# Shaping a minibinder against Amoebiasin-2

A tryptophan carried on a loop is the most distinctive residue of this site on Amoebiasin-2, a protein from Entamoeba. The site also takes in a helical proline and serine, a loop phenylalanine and parts of the strands.

Target sequence: MKQFIFFALLCTSTYAAIHILTEKEDHATLHISFNDLIKIQLRTNPSTGYAWNIEYPTDTFSLSQDTIKAEPHPSGMVGFPSIREIQLKPLKVGTTTIKLGYSRPWEKGKEPLRSLTYSVVIR

Starting binder, a helical minibinder of 69 residues: NKEEKIIEKFRKYLKKKGKKVDEKKLRKYAKLFLEKSGDPEETLEKLKHVVQQAGLPSIYESFFESLLQ

In silico complex, binder last:
Amino acid sequence: MKQFIFFALLCTSTYAAIHILTEKEDHATLHISFNDLIKIQLRTNPSTGYAWNIEYPTDTFSLSQDTIKAEPHPSGMVGFPSIREIQLKPLKVGTTTIKLGYSRPWEKGKEPLRSLTYSVVIR
Amino acid sequence: NKEEKIIEKFRKYLKKKGKKVDEKKLRKYAKLFLEKSGDPEETLEKLKHVVQQAGLPSIYESFFESLLQ
């Protein structure tokens, strides 16, 4: 009897929310709980040589996904955009920052074409 | 030489990422990028960019050609 109540309470505590961040949330502050996930979804055109570079504290987040949907494009079409999807999982509570820059890694000293900053409060 | 050093660094990168690239194509594009830029580090970064961003090995060649433009 008591064991079933205990297991039921554990099951109800396993739901995790996924928080989506795009270019629209630049400079926003995101409040999440420790068991939640962050999913960053950004437009990219890697055939131009540009890519998103992400900076985050590795003691605060682990990278659980990093995918790009690079699809075949119609004949004669160049520069068809893709979506880069990066998923982060909190490792500890606190307040932290995630930064991204859209640049060509071989063009040293040049400013990124785009920059994004997210503030995250993990509880 | 510079070309062989680039290829060796890139092989270590691929092993770390669990990715494979056709060695014949790797050597072709490493040579072409190096001839165009003259910079081994820039060449290595372009090779890494294609593997990181293309998603599928079947489209690497079109990305390599795009970056040569």

All structures and binding outcomes here come from computation, and none has been measured. Each variant makes a single change to the template, meaning the best design so far, and is judged against it.

## The binder's third and fourth helices and the loop between them

What does E42D, which shortens an acidic side chain in the binder's helix 3, do?

Result: It is predicted to be harmful. Aspartate keeps the charge but generally suits a helix less well than glutamate. Neither the starting design nor the variant is placed reliably on the target, so contacts cannot explain the difference.

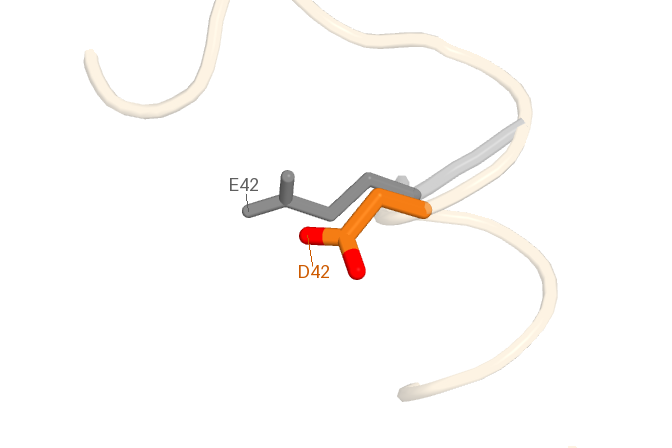
E42D, with the old binder laid onto the new pose and no target residue near enough to draw; close-ups show the old side chain in gray, the new one in orange and target residues in blue. Each close-up shows one of several predicted models, with close polar atoms joined by dashes; some don't hold up in repeat predictions, and the text doesn't count them.

How does L67K, in the binder's helix 4, fare?

Result: Predicted affinity falls. A hydrophobic side chain gives way to a flexible, positively charged one, but the docking is uncertain with either, and the loss cannot be traced to a target residue.

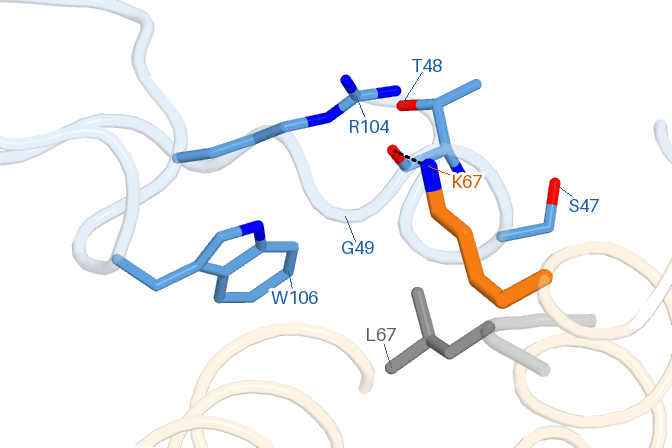
Binder change L67K, with target residues S47, T48, G49, R104 and W106.

What about proline at the same position, L67P?

Result: This variant is inferior by the score. Proline lacks the backbone NH that a helix uses for hydrogen bonding, so it may fray the end of helix 4. There is no dependable interface against which to check that idea.

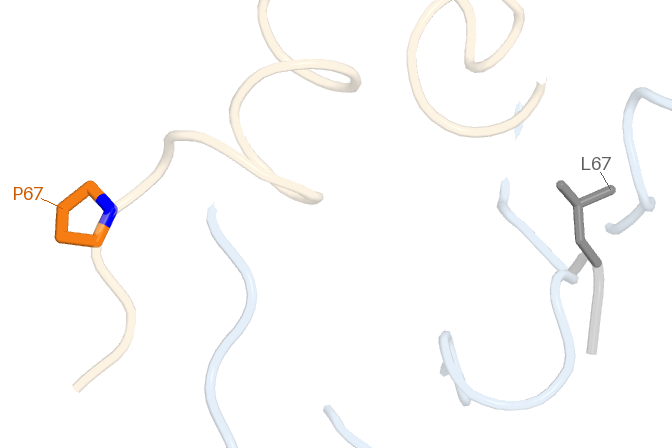
L67P, with the old binder laid onto the new pose and no target residue within drawing range.

What happens when K46L puts leucine into the binder's helix 3?

Result: The change is predicted to be deleterious. It trades a positive charge for hydrophobic surface, and the binder still finds no well-defined position on the target. The cause is unclear.

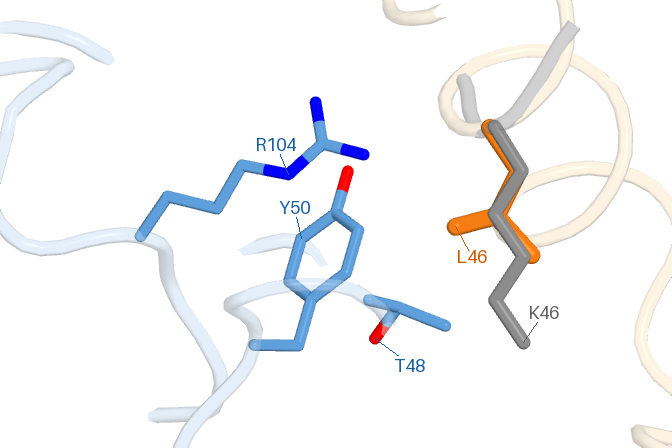
K46L, with the old binder laid onto the new pose, beside target residues T48, Y50 and R104.

How does the binder's loop respond to A54K?

Result: Predicted affinity is lower. A methyl group becomes a long, charged chain, but with both complexes uncertain, no particular contact can be blamed.

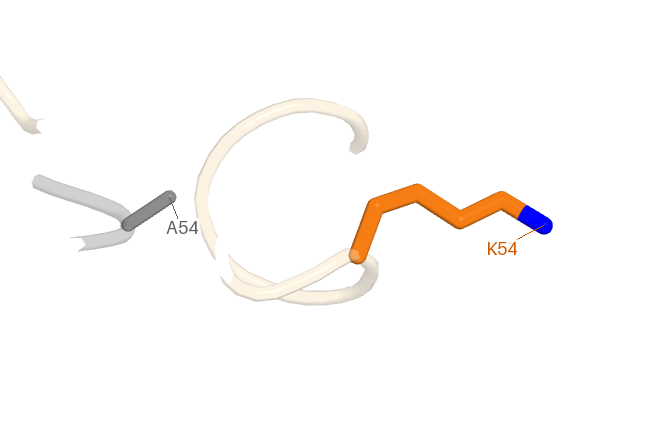
A54K, with the old binder overlaid on the new pose and no target residue close enough to show.

What is the effect of S66A, near the end of the binder's helix 4?

Result: It is predicted to be harmful. Alanine usually favors a helix, though it gives up serine's hydroxyl. The binding mode stays unresolved, so whether that hydroxyl matters cannot be seen here.

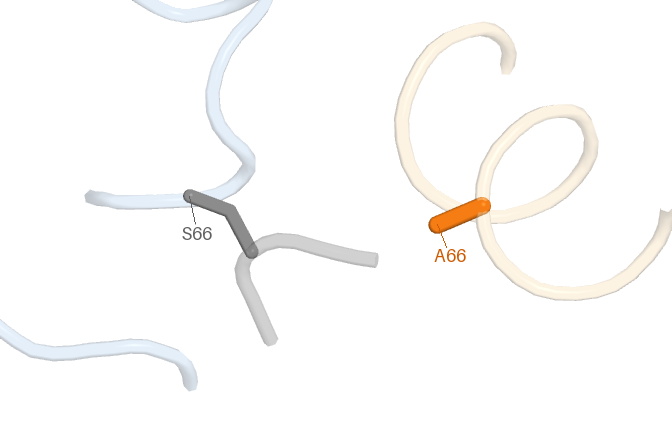
S66A, with the old binder laid onto the new pose and no target residue near enough to appear.

And Q53D, at the end of the binder's helix 3?

Result: Predicted affinity falls. A neutral amide becomes a shorter, negatively charged group, and neither version docks clearly enough to say why this costs. The starting design remains the template.

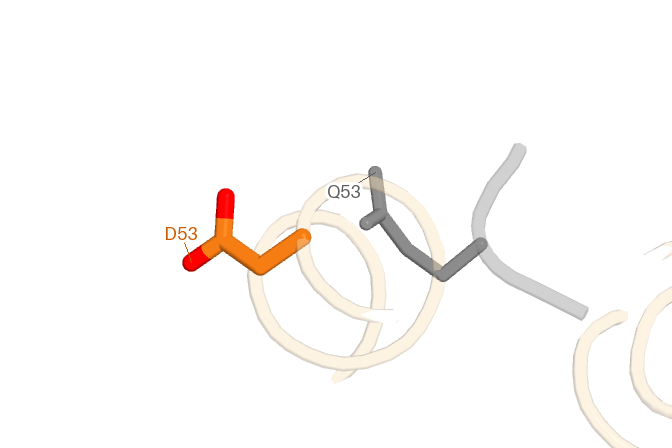
Q53D, with the old binder overlaid on the new pose and no target residue in drawing range.

## The binder's loop and the target's strand

What does G55Y, which puts an aromatic ring on the binder's loop, do?

Result: Predicted affinity rises sharply, and G55Y is carried forward. With glycine, which has no side chain, the binder has no settled placement. With tyrosine the complex becomes well defined, and binder Y55 lies against target I68, K69 and A70. A broad ring suits such a stretch of strand, where isoleucine, alanine and the aliphatic part of lysine can all offer nonpolar surface. It plausibly acts as an anchor that sets the position of the whole binder.

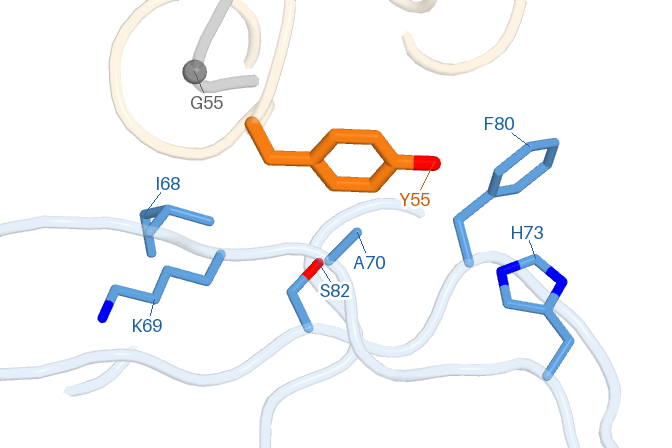
Binder change G55Y, with target residues I68, K69, A70, H73, F80 and S82.

## Helix 3 against the target's P46 and W106

How does H49Y, in the binder's helix 3, compare with the new template?

Result: It is far inferior by the score. Binder H49 hydrogen bonds to the backbone of target P46 and nestles against target P46, G49, Y50 and W106. Tyrosine keeps these contacts, adds hydrogen bonds to the backbone of target G49 and Y50, and reaches target A51 and P105.

Elsewhere, however, binder Q53 loses target A51, and binder Y55 loses target I68 and K69. The larger ring seems to shift the binder and loosen its hold on the strand. A residue can gain contacts of its own while the interface as a whole suffers.

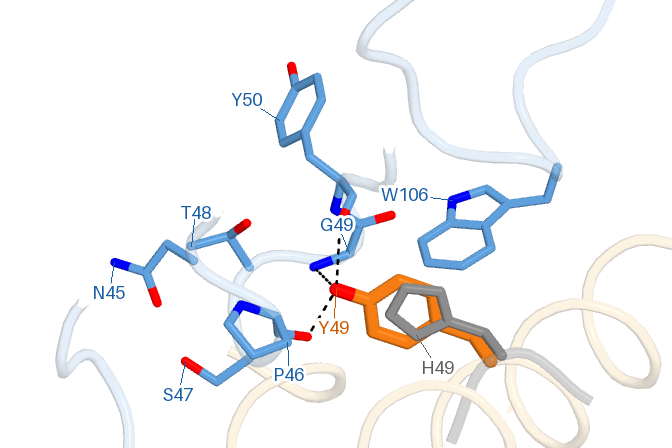
Binder change H49Y, with target residues N45 through Y50 and W106.

What follows from Q53L, a hydrophobic replacement one turn along the binder's helix?

Result: The change is predicted to be strongly deleterious. Binder Q53 rests against target P46 and A51, nonpolar partners that might seem to invite leucine, yet with leucine the binder can no longer be placed with confidence. Glutamine's slender chain or polar tip may be needed, though the contacts do not settle which.

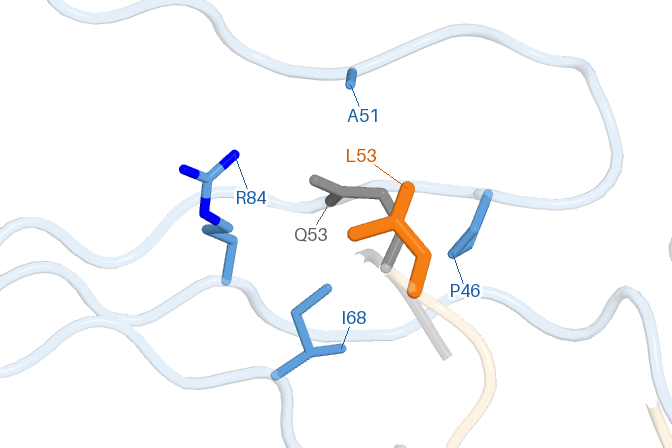
Binder change Q53L, with target residues P46, A51, I68 and R84.

What happens when E45A trims a glutamate in the binder's helix 3?

Result: Predicted affinity is higher, and E45A joins G55Y in the template. Both the glutamate and the alanine touch target W106, so that contact survives with only a methyl group. Farther away, binder I59 gains contact with target F80. A small, uncharged, helix-favoring residue may sit more comfortably against the indole ring and let the binder settle so that helix 4 fits better too.

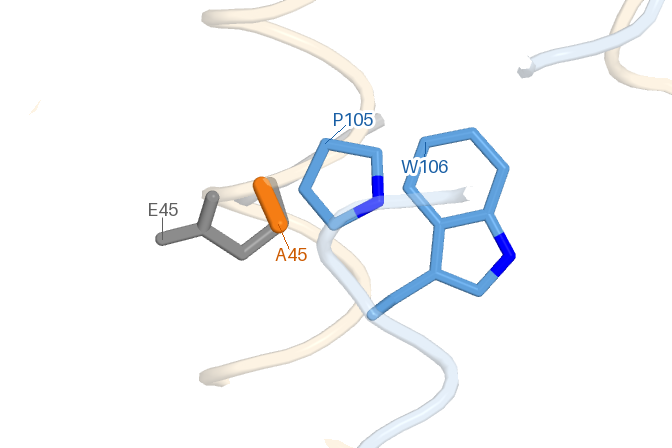
Binder change E45A, beside target P105 and W106.

How does phenylalanine do in place of the binder's histidine, as H49F?

Result: Predicted affinity falls steeply. Phenylalanine keeps histidine's neighbors and adds target A51 and P105, but it cannot hydrogen bond to the backbone of target P46. Binder Y55 also parts from target K69 and F80, both of which it touches in the template, and binder I59 loses target F80.

The missing hydrogen bond is unlikely to be the whole story, since tyrosine keeps it and also fares badly. Both replacements bring a larger ring that reaches target A51 and P105 while binder Y55 loses contacts, which points to size as the shared problem.

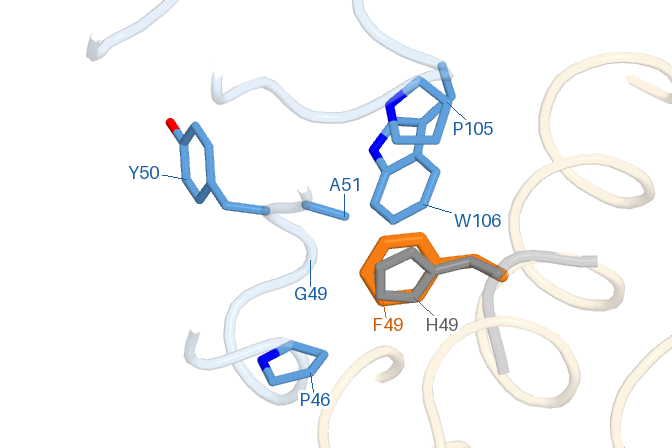
Binder change H49F, with target residues P46, G49, Y50, A51, P105 and W106.

## Around the target's F80

What does F63L, from aromatic to aliphatic in the binder's helix 4, do?

Result: It is predicted to be beneficial, and the template now carries G55Y, E45A and F63L. Binder F63 contacts target P46 and S47, while leucine keeps both and also meets target F80. Nearby residues adjust: binder Q53 reaches target I68, and binder S66 exchanges a hydrogen bond to the backbone of target S47 for simple contact with that residue. Binder H49 gives up its packing against target P46 but keeps the hydrogen bond. The smaller leucine probably fits better among these target residues while keeping the patch hydrophobic.

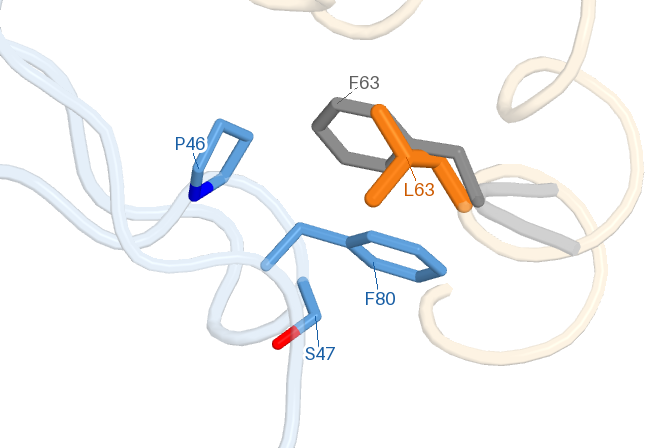
Binder change F63L, with target residues P46, S47 and F80.

What if Y55K places a lysine on the binder's loop?

Result: Predicted affinity is much lower. Binder Y55 spreads across target I68, K69, A70 and F80, whereas lysine makes only a hydrogen bond to the backbone of target I68. The losses extend further, as binder I59 and S62 leave target F80 and binder E41 loses its salt bridge with target K108. Taken with the glycine of the starting design, this suggests that the position needs a broad packing surface, which length alone does not supply.

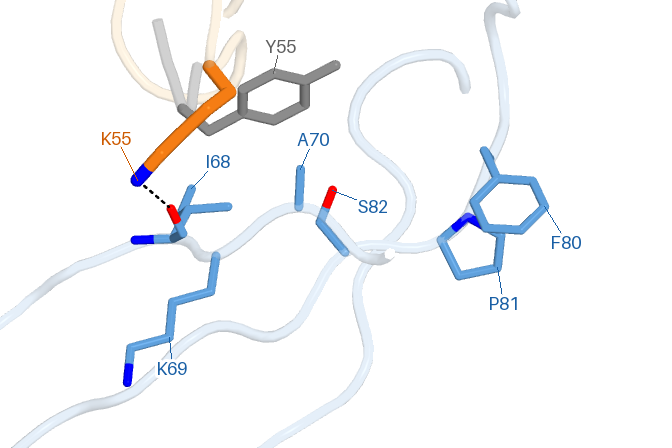
Binder change Y55K, with target residues I68, K69, A70, F80, P81 and S82.

## The target loop bearing W106 and K108

How does L67R, in the binder's helix 4, turn out?

Result: The change is predicted to be very harmful. Binder L67 leans on target W106. Arginine touches target S47 instead, and the binder adopts a different pose. A compact hydrophobic side chain beside the tryptophan probably helps hold the binder's orientation. Lysine and proline also fare worse than leucine here, although those variants offer no reliable contacts to compare.

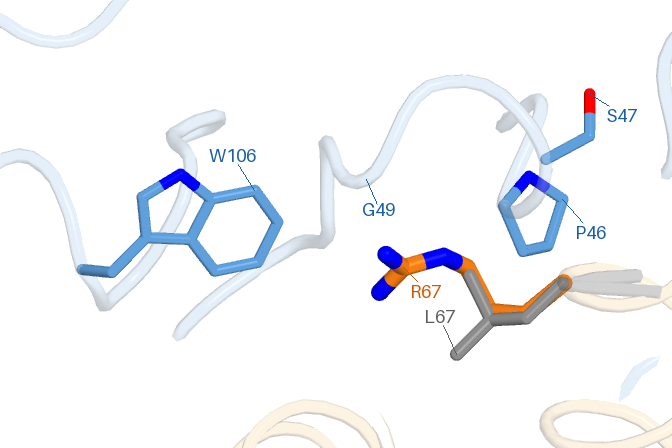
L67R, with the old binder laid onto the new pose, near target residues P46, S47, G49 and W106.

What comes of E41Y, near the start of the binder's helix 3?

Result: The variant is far inferior by the score, and the template stays as it is. Binder E41 forms a salt bridge with target K108. Neutral tyrosine cannot replace that pairing, and the binder's placement becomes uncertain. The charge pair may therefore help secure this end of the helix.

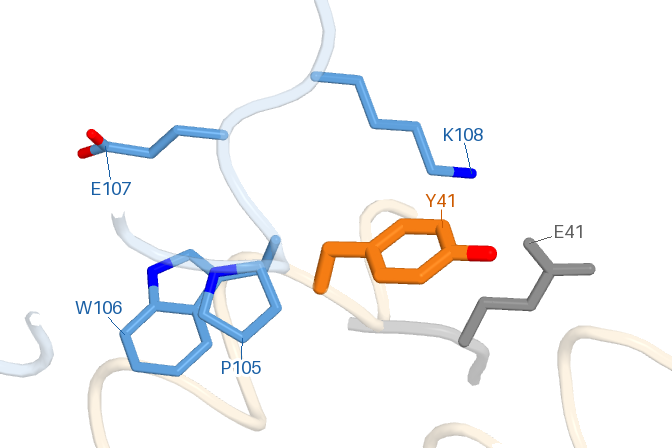
E41Y, with the variant laid onto the earlier design's pose, beside target residues P105, W106, E107 and K108.

## The interface as a whole

The best design overall combines E45A, G55Y and F63L. Its predicted affinity is far higher than that of the starting design, and its interface is modelled with confidence.

Final binder sequence: NKEEKIIEKFRKYLKKKGKKVDEKKLRKYAKLFLEKSGDPEETLAKLKHVVQQAYLPSIYESLFESLLQ

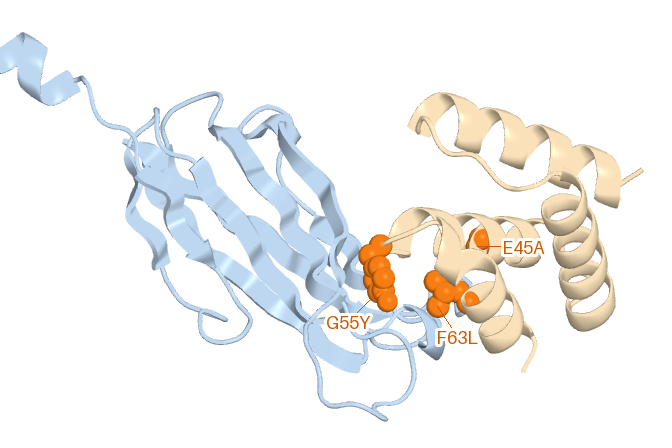
The whole final complex, with the target in pale blue, the binder in pale orange and the side chains that differ from the start as orange spheres.

What does this target want from a binder?

The predictions favor a broad aromatic side chain, here tyrosine, at binder position 55, covering target I68, K69, A70 and F80. On helix 3 they favor histidine at 49, hydrogen bonded to the backbone of target P46, and glutamine at 53, against target P46, A51 and I68. Target W106 is best met by a small residue at binder position 45 and leucine at 67, with binder E42 and K46 lying alongside, while an acidic side chain at binder position 41 pairs with target K108. On helix 4, leucine is preferred to phenylalanine at 63, where it joins binder I59 and S62 on target F80 and binder S66 on target S47.

In the binder, the predictions disfavor larger rings at 49, leucine or aspartate at 53, glycine or lysine at 55, positive charge or proline at 67, and tyrosine in place of the acid at 41. Above all, they favor side chains that fit their own spot while leaving the loop tyrosine seated on the target's strand.